# Minibinder variants against a GNAT family acetyltransferase

The target is a GNAT family acetyltransferase from *Ligilactobacillus salivarius*.

Target sequence: MKEVEDLIIRKLSSNDLNDFREIITQKEVARMAGFAPVSSFASFYLSQMLQNGAWGLVVNKKVVGVICIYDLPVKNSNKKTGEIGFILNQNYWYRGYMSKAIREICSHVKEDYSQIKAITLVDNIASKKVLERNDFYFSETIMDNDEEKNIFLRNL

Starting binder sequence: ESRVEKVRRLIEEVKSARGLPEVAKVLEKIFLIELNSFDDPNFKMKSELKASEDAKNMDVKIEVKAGGLRTRYRIKVKDGKAELVSETTTPLN

Predicted structure:
Amino acid sequence: MKEVEDLIIRKLSSNDLNDFREIITQKEVARMAGFAPVSSFASFYLSQMLQNGAWGLVVNKKVVGVICIYDLPVKNSNKKTGEIGFILNQNYWYRGYMSKAIREICSHVKEDYSQIKAITLVDNIASKKVLERNDFYFSETIMDNDEEKNIFLRNL
Amino acid sequence: ESRVEKVRRLIEEVKSARGLPEVAKVLEKIFLIELNSFDDPNFKMKSELKASEDAKNMDVKIEVKAGGLRTRYRIKVKDGKAELVSETTTPLN
């Protein structure tokens, strides 16, 4: 069991640049998220996150993770399908922070989405475990740019 | 110095940058303007970045909307050397 009482979820802001830079320059995090791990690009990536309404995961006043939900094309519904993306500072993995954050965010947006999709590299075992703990189920494996990726789905 | 003038000055700086570290540093300054202007109703900036893993080759597109005008810049970096490929300004209407 781990302590997650100090987790705060809030909107990411431009003032979070240094903490965000630390995350995206971690090589394994960048690879799994599709970022170039170049410190000079952190402000560009943060701008993209802000444009998508990203949430920050805050532990002891430090942003250690990011969650975005991107709207996908909808068919004939007031509720829509979203795609969730998430990254976590590697030093904070395996402590339950991301599982708790995804649970809270899915509850927060359940009136806005009928389904949430997640796409992960097949070797991203950490994300697979987080997704399965949060009621996502495996749907299929696809090939995208010569990389195998798993699609997970959750109905809200 | 307005944000529009600062972007134009930084675009000129990237053209004269000597090698990849200087190119990356100037691009960072440009991206910081975008980040710091996120909530500005009178200055909108949007960038697209495609980069090789070693960042020696990049394709950067920058769009600035301010003062009723849209300016689009395209910068290509090849083997660490930057070139302004195009700059186009059109009315927003």

All structures and outcomes described here are computational predictions, and none has been tested experimentally.

## The binder's second helix

The first mutant, L35I, alters a leucine that contacts target Ser14, Leu17, Ser43, Leu46 and Ser47, with a backbone hydrogen bond to the last of these. Predicted affinity falls sharply relative to the parent sequence, meaning the best design so far. No reliable binding mode emerges, possibly because isoleucine's branch near the backbone fits both the site and the helix poorly.

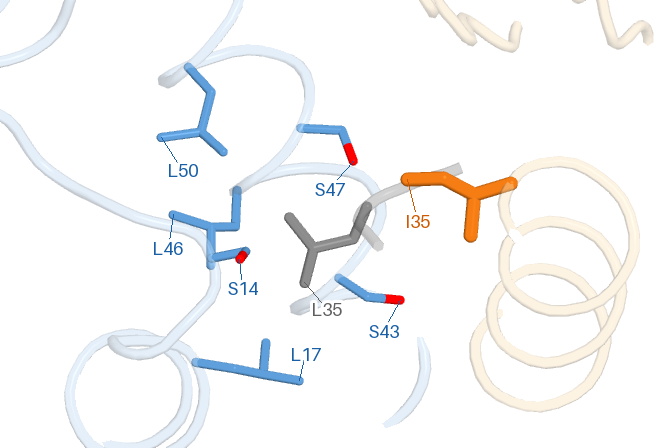
L35I overlaid on the parent pose, with the old side chain gray, the new one orange, and target Ser14, Leu17, Ser43, Leu46, Ser47 and Leu50 blue. Dashes in these pictures mark polar contacts in a single prediction; the text goes by what most predictions agree on, which may be fewer bonds.

F31D puts a carboxylate in place of a ring lying against target Ser43 and Phe44. Predicted affinity is essentially unchanged, and the parent sequence is retained. Asp31 still touches both residues and hydrogen bonds to target Ser43, Ser47 and the Phe44 backbone, while several neighboring contacts rearrange. The polar bonds may offset the lost aromatic surface.

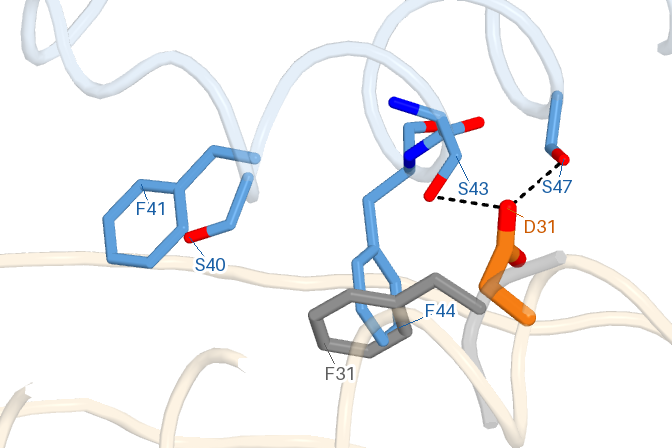
F31D beside target Ser40, Phe41, Ser43, Phe44 and Ser47.

E34D shortens an acidic side chain that rests on target Ser47. The mutation is computed to be unfavorable. Asp34 hydrogen bonds to that serine and binder Ser47 gains a backbone hydrogen bond to target Gln48, but binder Leu35 loses its own to target Ser47. The new bonds apparently do not compensate for the disturbed arrangement.

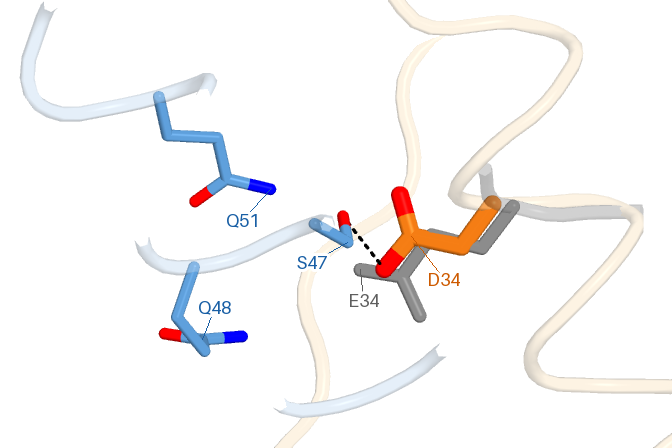
E34D with target Ser47, Gln48 and Gln51.

L35T places a small polar residue where leucine spans target Ser14, Leu17, Ser43, Leu46 and Ser47. A large fall in predicted affinity follows, and the binder cannot be placed with confidence. Threonine and isoleucine are both β-branched, which suggests that leucine's shape matters as well as its hydrophobicity.

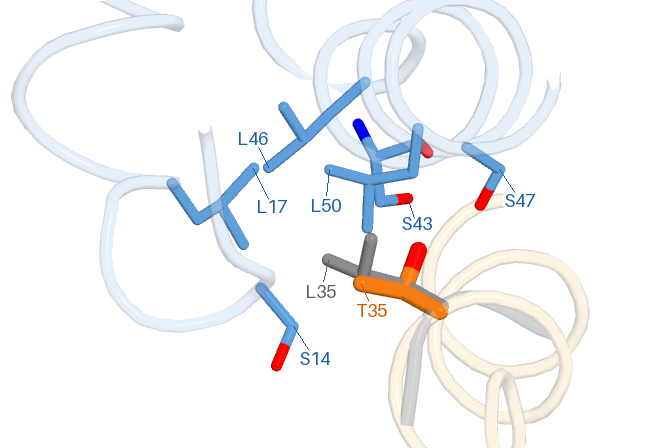
L35T overlaid on the parent pose, among target Ser14, Leu17, Ser43, Leu46 and Ser47.

## The first strand and the preceding loop

L49W enlarges a strand residue that meets target Phe41 and Phe44. This mutant is computed to be strongly unfavorable. It yields no well-defined complex, perhaps because the indole is too bulky to fit beside the two rings.

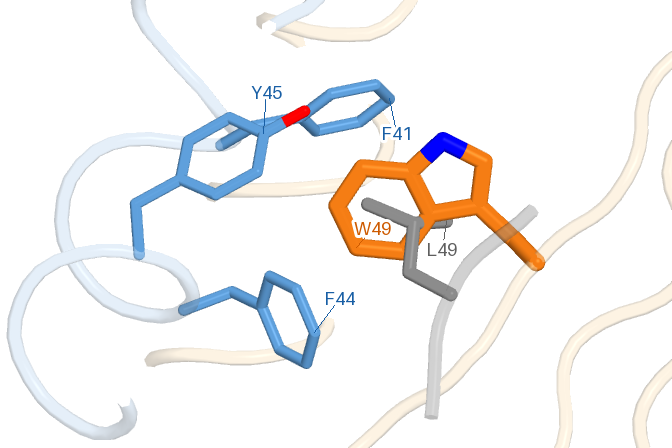
L49W superimposed on the parent pose near target Phe41, Phe44 and Tyr45.

In the loop, F38D replaces a ring that lies against target Leu50 and Gln51. Predicted affinity falls. Asp38 makes no persistent target contact, and binder Leu35 loses its backbone hydrogen bond to target Ser47. A short, charged side chain is probably a poor partner for the target's nonpolar Leu50.

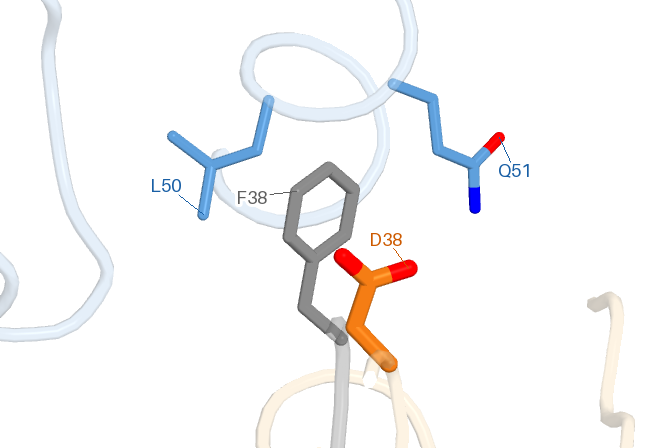
F38D opposite target Leu50 and Gln51.

S47V changes the binder's own Ser47, a strand residue touching target Phe44. The computed effect is highly unfavorable, with no dependable placement of the binder. Valine usually suits strands, so crowding by its larger side chain or loss of the hydroxyl is a likelier cause than backbone preference.

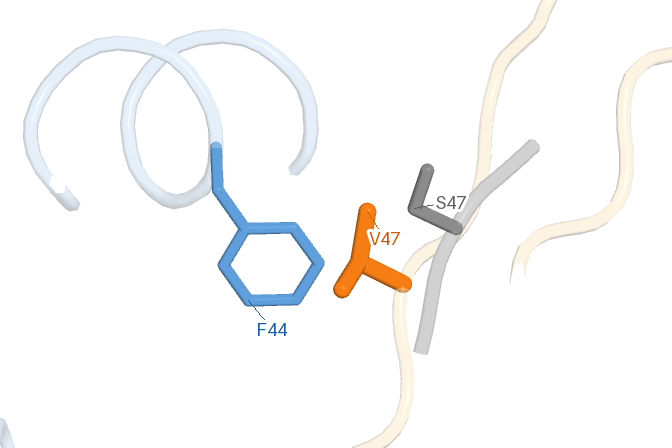
Binder S47V overlaid on the parent pose next to target Phe44.

F38L substitutes an aliphatic side chain for the loop ring that contacts target Leu50 and Gln51. Predicted affinity rises, and this mutant becomes the parent sequence. Leu38 has the same partners, so the contacts alone do not explain the gain. It may preserve the nonpolar contact that aspartate loses while fitting more easily than phenylalanine.

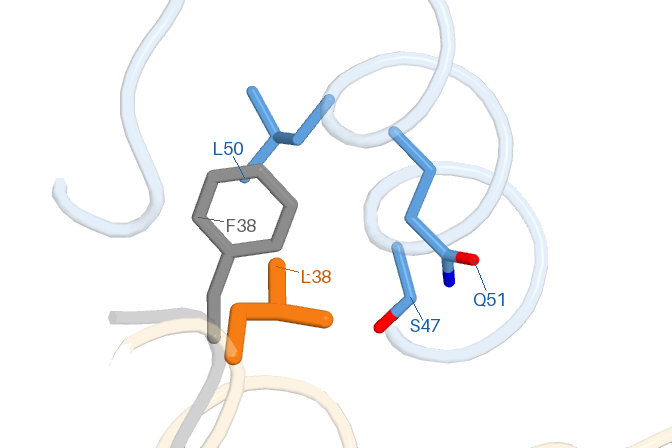
F38L with target Ser47, Leu50 and Gln51.

On this background, L49R introduces a positive charge where leucine touches target Phe41 and Phe44. Predicted affinity falls steeply, and the binding mode becomes uncertain. Although arginine can stack on aromatic rings, its length and the cost of burying its charge probably outweigh that benefit.

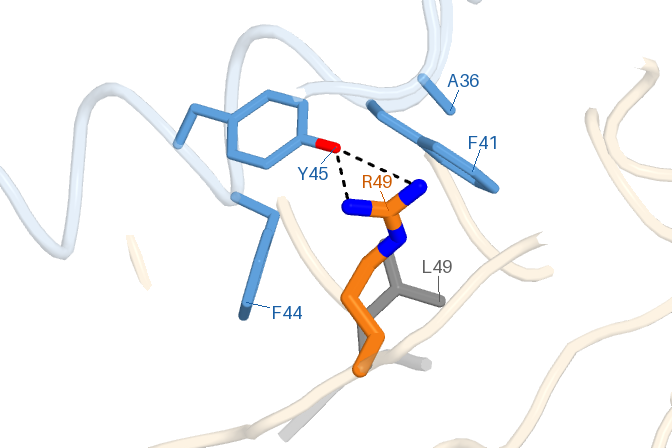
L49R near target Ala36, Phe41, Phe44 and Tyr45.

L49I exchanges the same leucine, against target Phe41 and Phe44, for its isomer. The exchange is computed to be unfavorable. Ile49 keeps both partners and binder Ala55 gains contact with target Val38, so no lost contact accounts for the result. Altered branching may make the fit less snug.

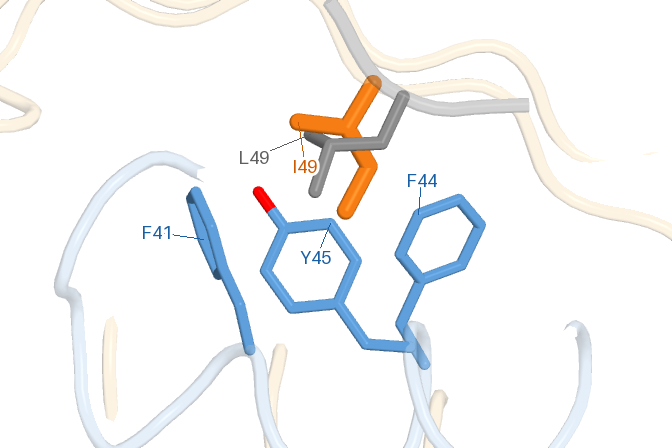
L49I against target Phe41, Phe44 and Tyr45.

## Helix and strand positions around target residues 38 to 45

A24L extends a residue of the second helix that only grazes target Ser40. The mutation is computed to be favorable and joins F38L in the parent sequence. Leu24 reaches target Val38, Ser40 and Phe41, plausibly covering nonpolar surface that alanine leaves exposed.

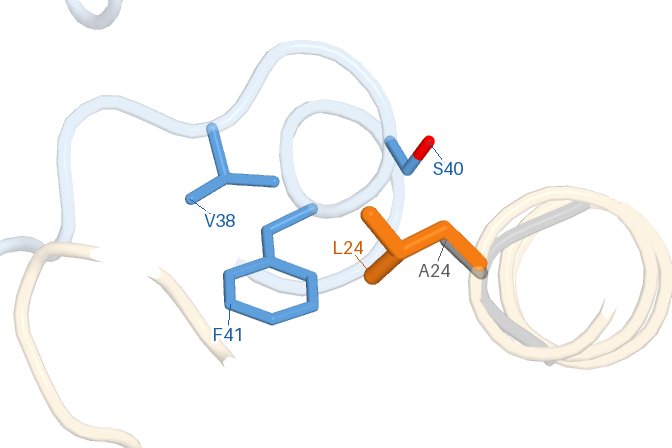
A24L with target Val38, Ser40 and Phe41.

E28Y replaces a glutamate that forms a salt bridge with target Arg21 and touches Ser40. Predicted affinity falls. The binder adopts a different pose, in which Tyr28 contacts target Arg31, Gly34, Phe35 and Glu147, hydrogen bonding to Glu147 and the Arg31 backbone. The shift suggests that the salt bridge helps set the original orientation.

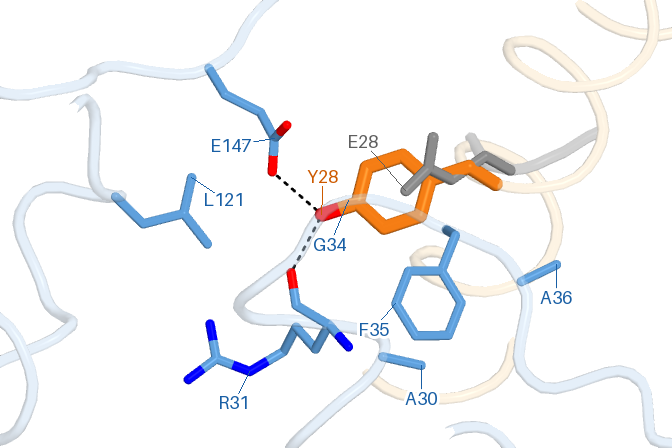
E28Y with the parent binder overlaid on the new pose, near target Arg31, Gly34, Phe35 and Glu147.

L49F sets a ring where the strand leucine meets target Phe41 and Phe44. The result is a large fall in predicted affinity. Phe49 retains both partners and adds target Tyr45, but binder Leu24 loses contact with target Ser40. Extra bulk may displace neighboring parts of the interface, consistent with a site closely matched to leucine.

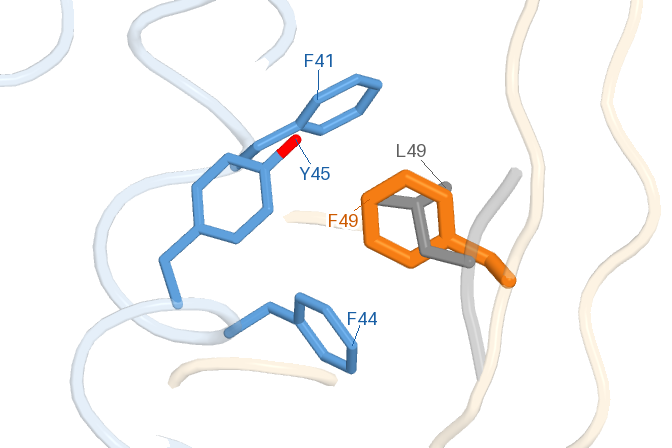
L49F beside target Phe41, Phe44 and Tyr45.

L24F further enlarges the helix residue now touching target Val38, Ser40 and Phe41. This change is computed to be unfavorable. Phe24 keeps Val38 and Phe41 but loses Ser40, and binder Ala51 separates from target Phe41. The rigid ring appears to exceed the space that leucine fills.

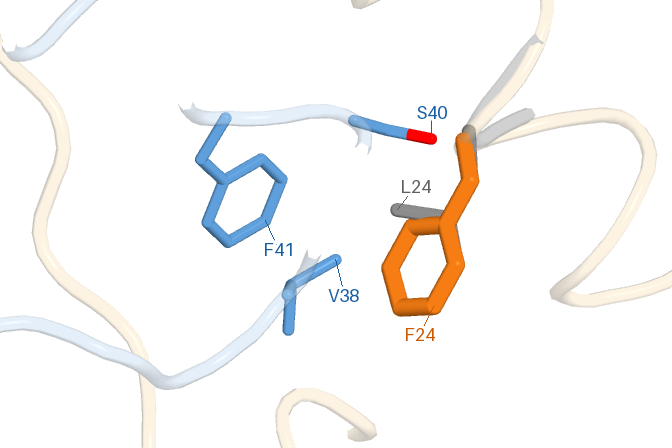
L24F with target Val38, Ser40 and Phe41.

L32E adds a negative charge at a helix position that, in the current parent sequence, makes a backbone hydrogen bond to target Ser43. Predicted affinity holds about level, and the mutation is not carried forward. Glu32 only brushes Ser43, while target Ser47 gains contact with binder Leu38 and loses the backbone hydrogen bond with binder Leu35. The side chain at position 32 seems to contribute little.

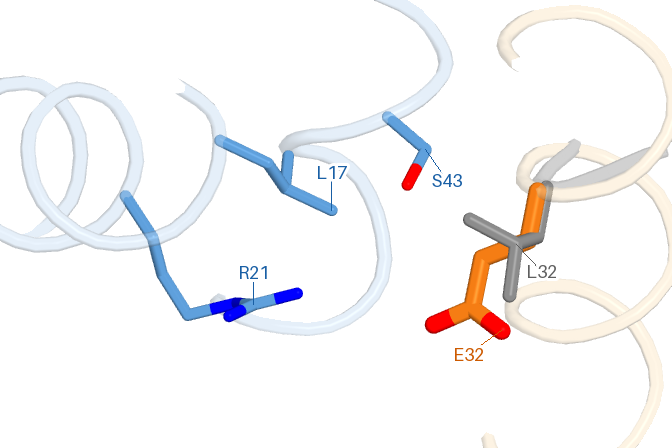
L32E near target Leu17, Arg21 and Ser43.

F31A removes the ring that now contacts target Phe41, Ser43 and Phe44. The truncation is computed to be strongly unfavorable. Ala31 keeps Ser43 and Phe44 but not Phe41, and binder Leu24 loses target Ser40. New contacts of binder Glu34, Leu49 and Glu53 with target Gln51, Tyr45 and Pro37, respectively, do not compensate. A likely reason is that alanine offers neither phenylalanine's surface nor aspartate's hydrogen bonds.

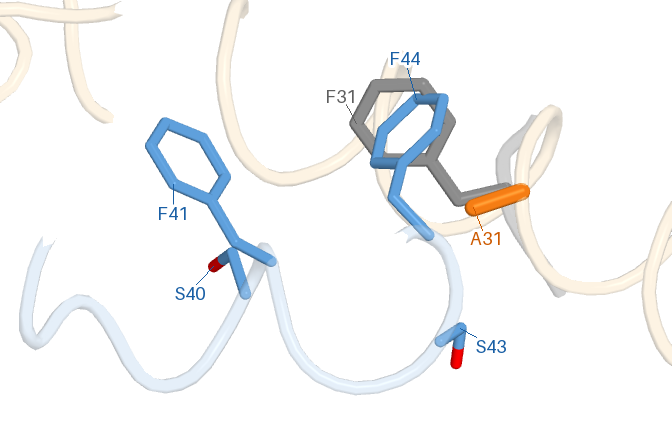
F31A beside target Ser40, Phe41, Ser43 and Phe44.

## The interface as a whole

The best design is A24L/F38L, which has a confidently modelled interface and a predicted affinity far above that of the starting binder.

Final binder sequence: ESRVEKVRRLIEEVKSARGLPEVLKVLEKIFLIELNSLDDPNFKMKSELKASEDAKNMDVKIEVKAGGLRTRYRIKVKDGKAELVSETTTPLN

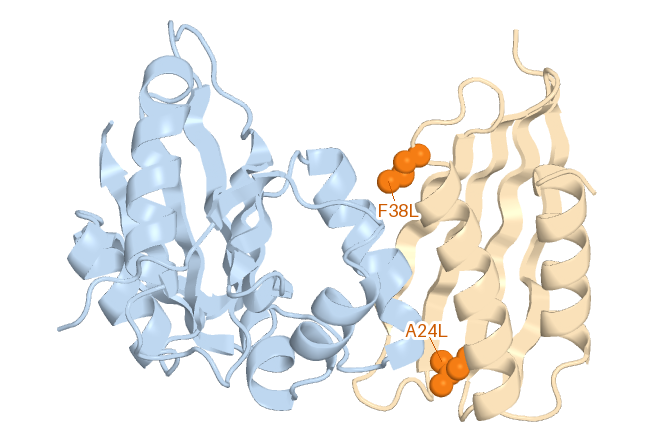
The final complex, with the target pale blue, the binder pale orange and the A24L/F38L side chains as orange spheres.

The predictions favor closely fitted nonpolar side chains along the target helix that carries Phe41 and Phe44. Leucine is preferred among the residues tried at four binder positions: 35, against target Leu17 and Leu46; 49, against the two phenylalanines; 24, over Val38 and Phe41; and 38, beside Leu50 and Gln51. Positions 35 and 49 are sensitive even to isoleucine.

Binder position 31 appears to need either an aromatic ring or a group that can hydrogen bond to the nearby target serines. The predictions also favor keeping binder Glu28 opposite target Arg21, Glu34 against target Ser47, and the binder's small Ser47 next to target Phe44. Binder position 32 accepts leucine or glutamate.

The changes to avoid in the binder, by these predictions, are β-branching at 35, 47 or 49, aromatic bulk at 24 or 49, arginine at 49, aspartate at 34 or 38, tyrosine at 28 and alanine at 31. On this surface, matching shape appears to matter more than adding contacts.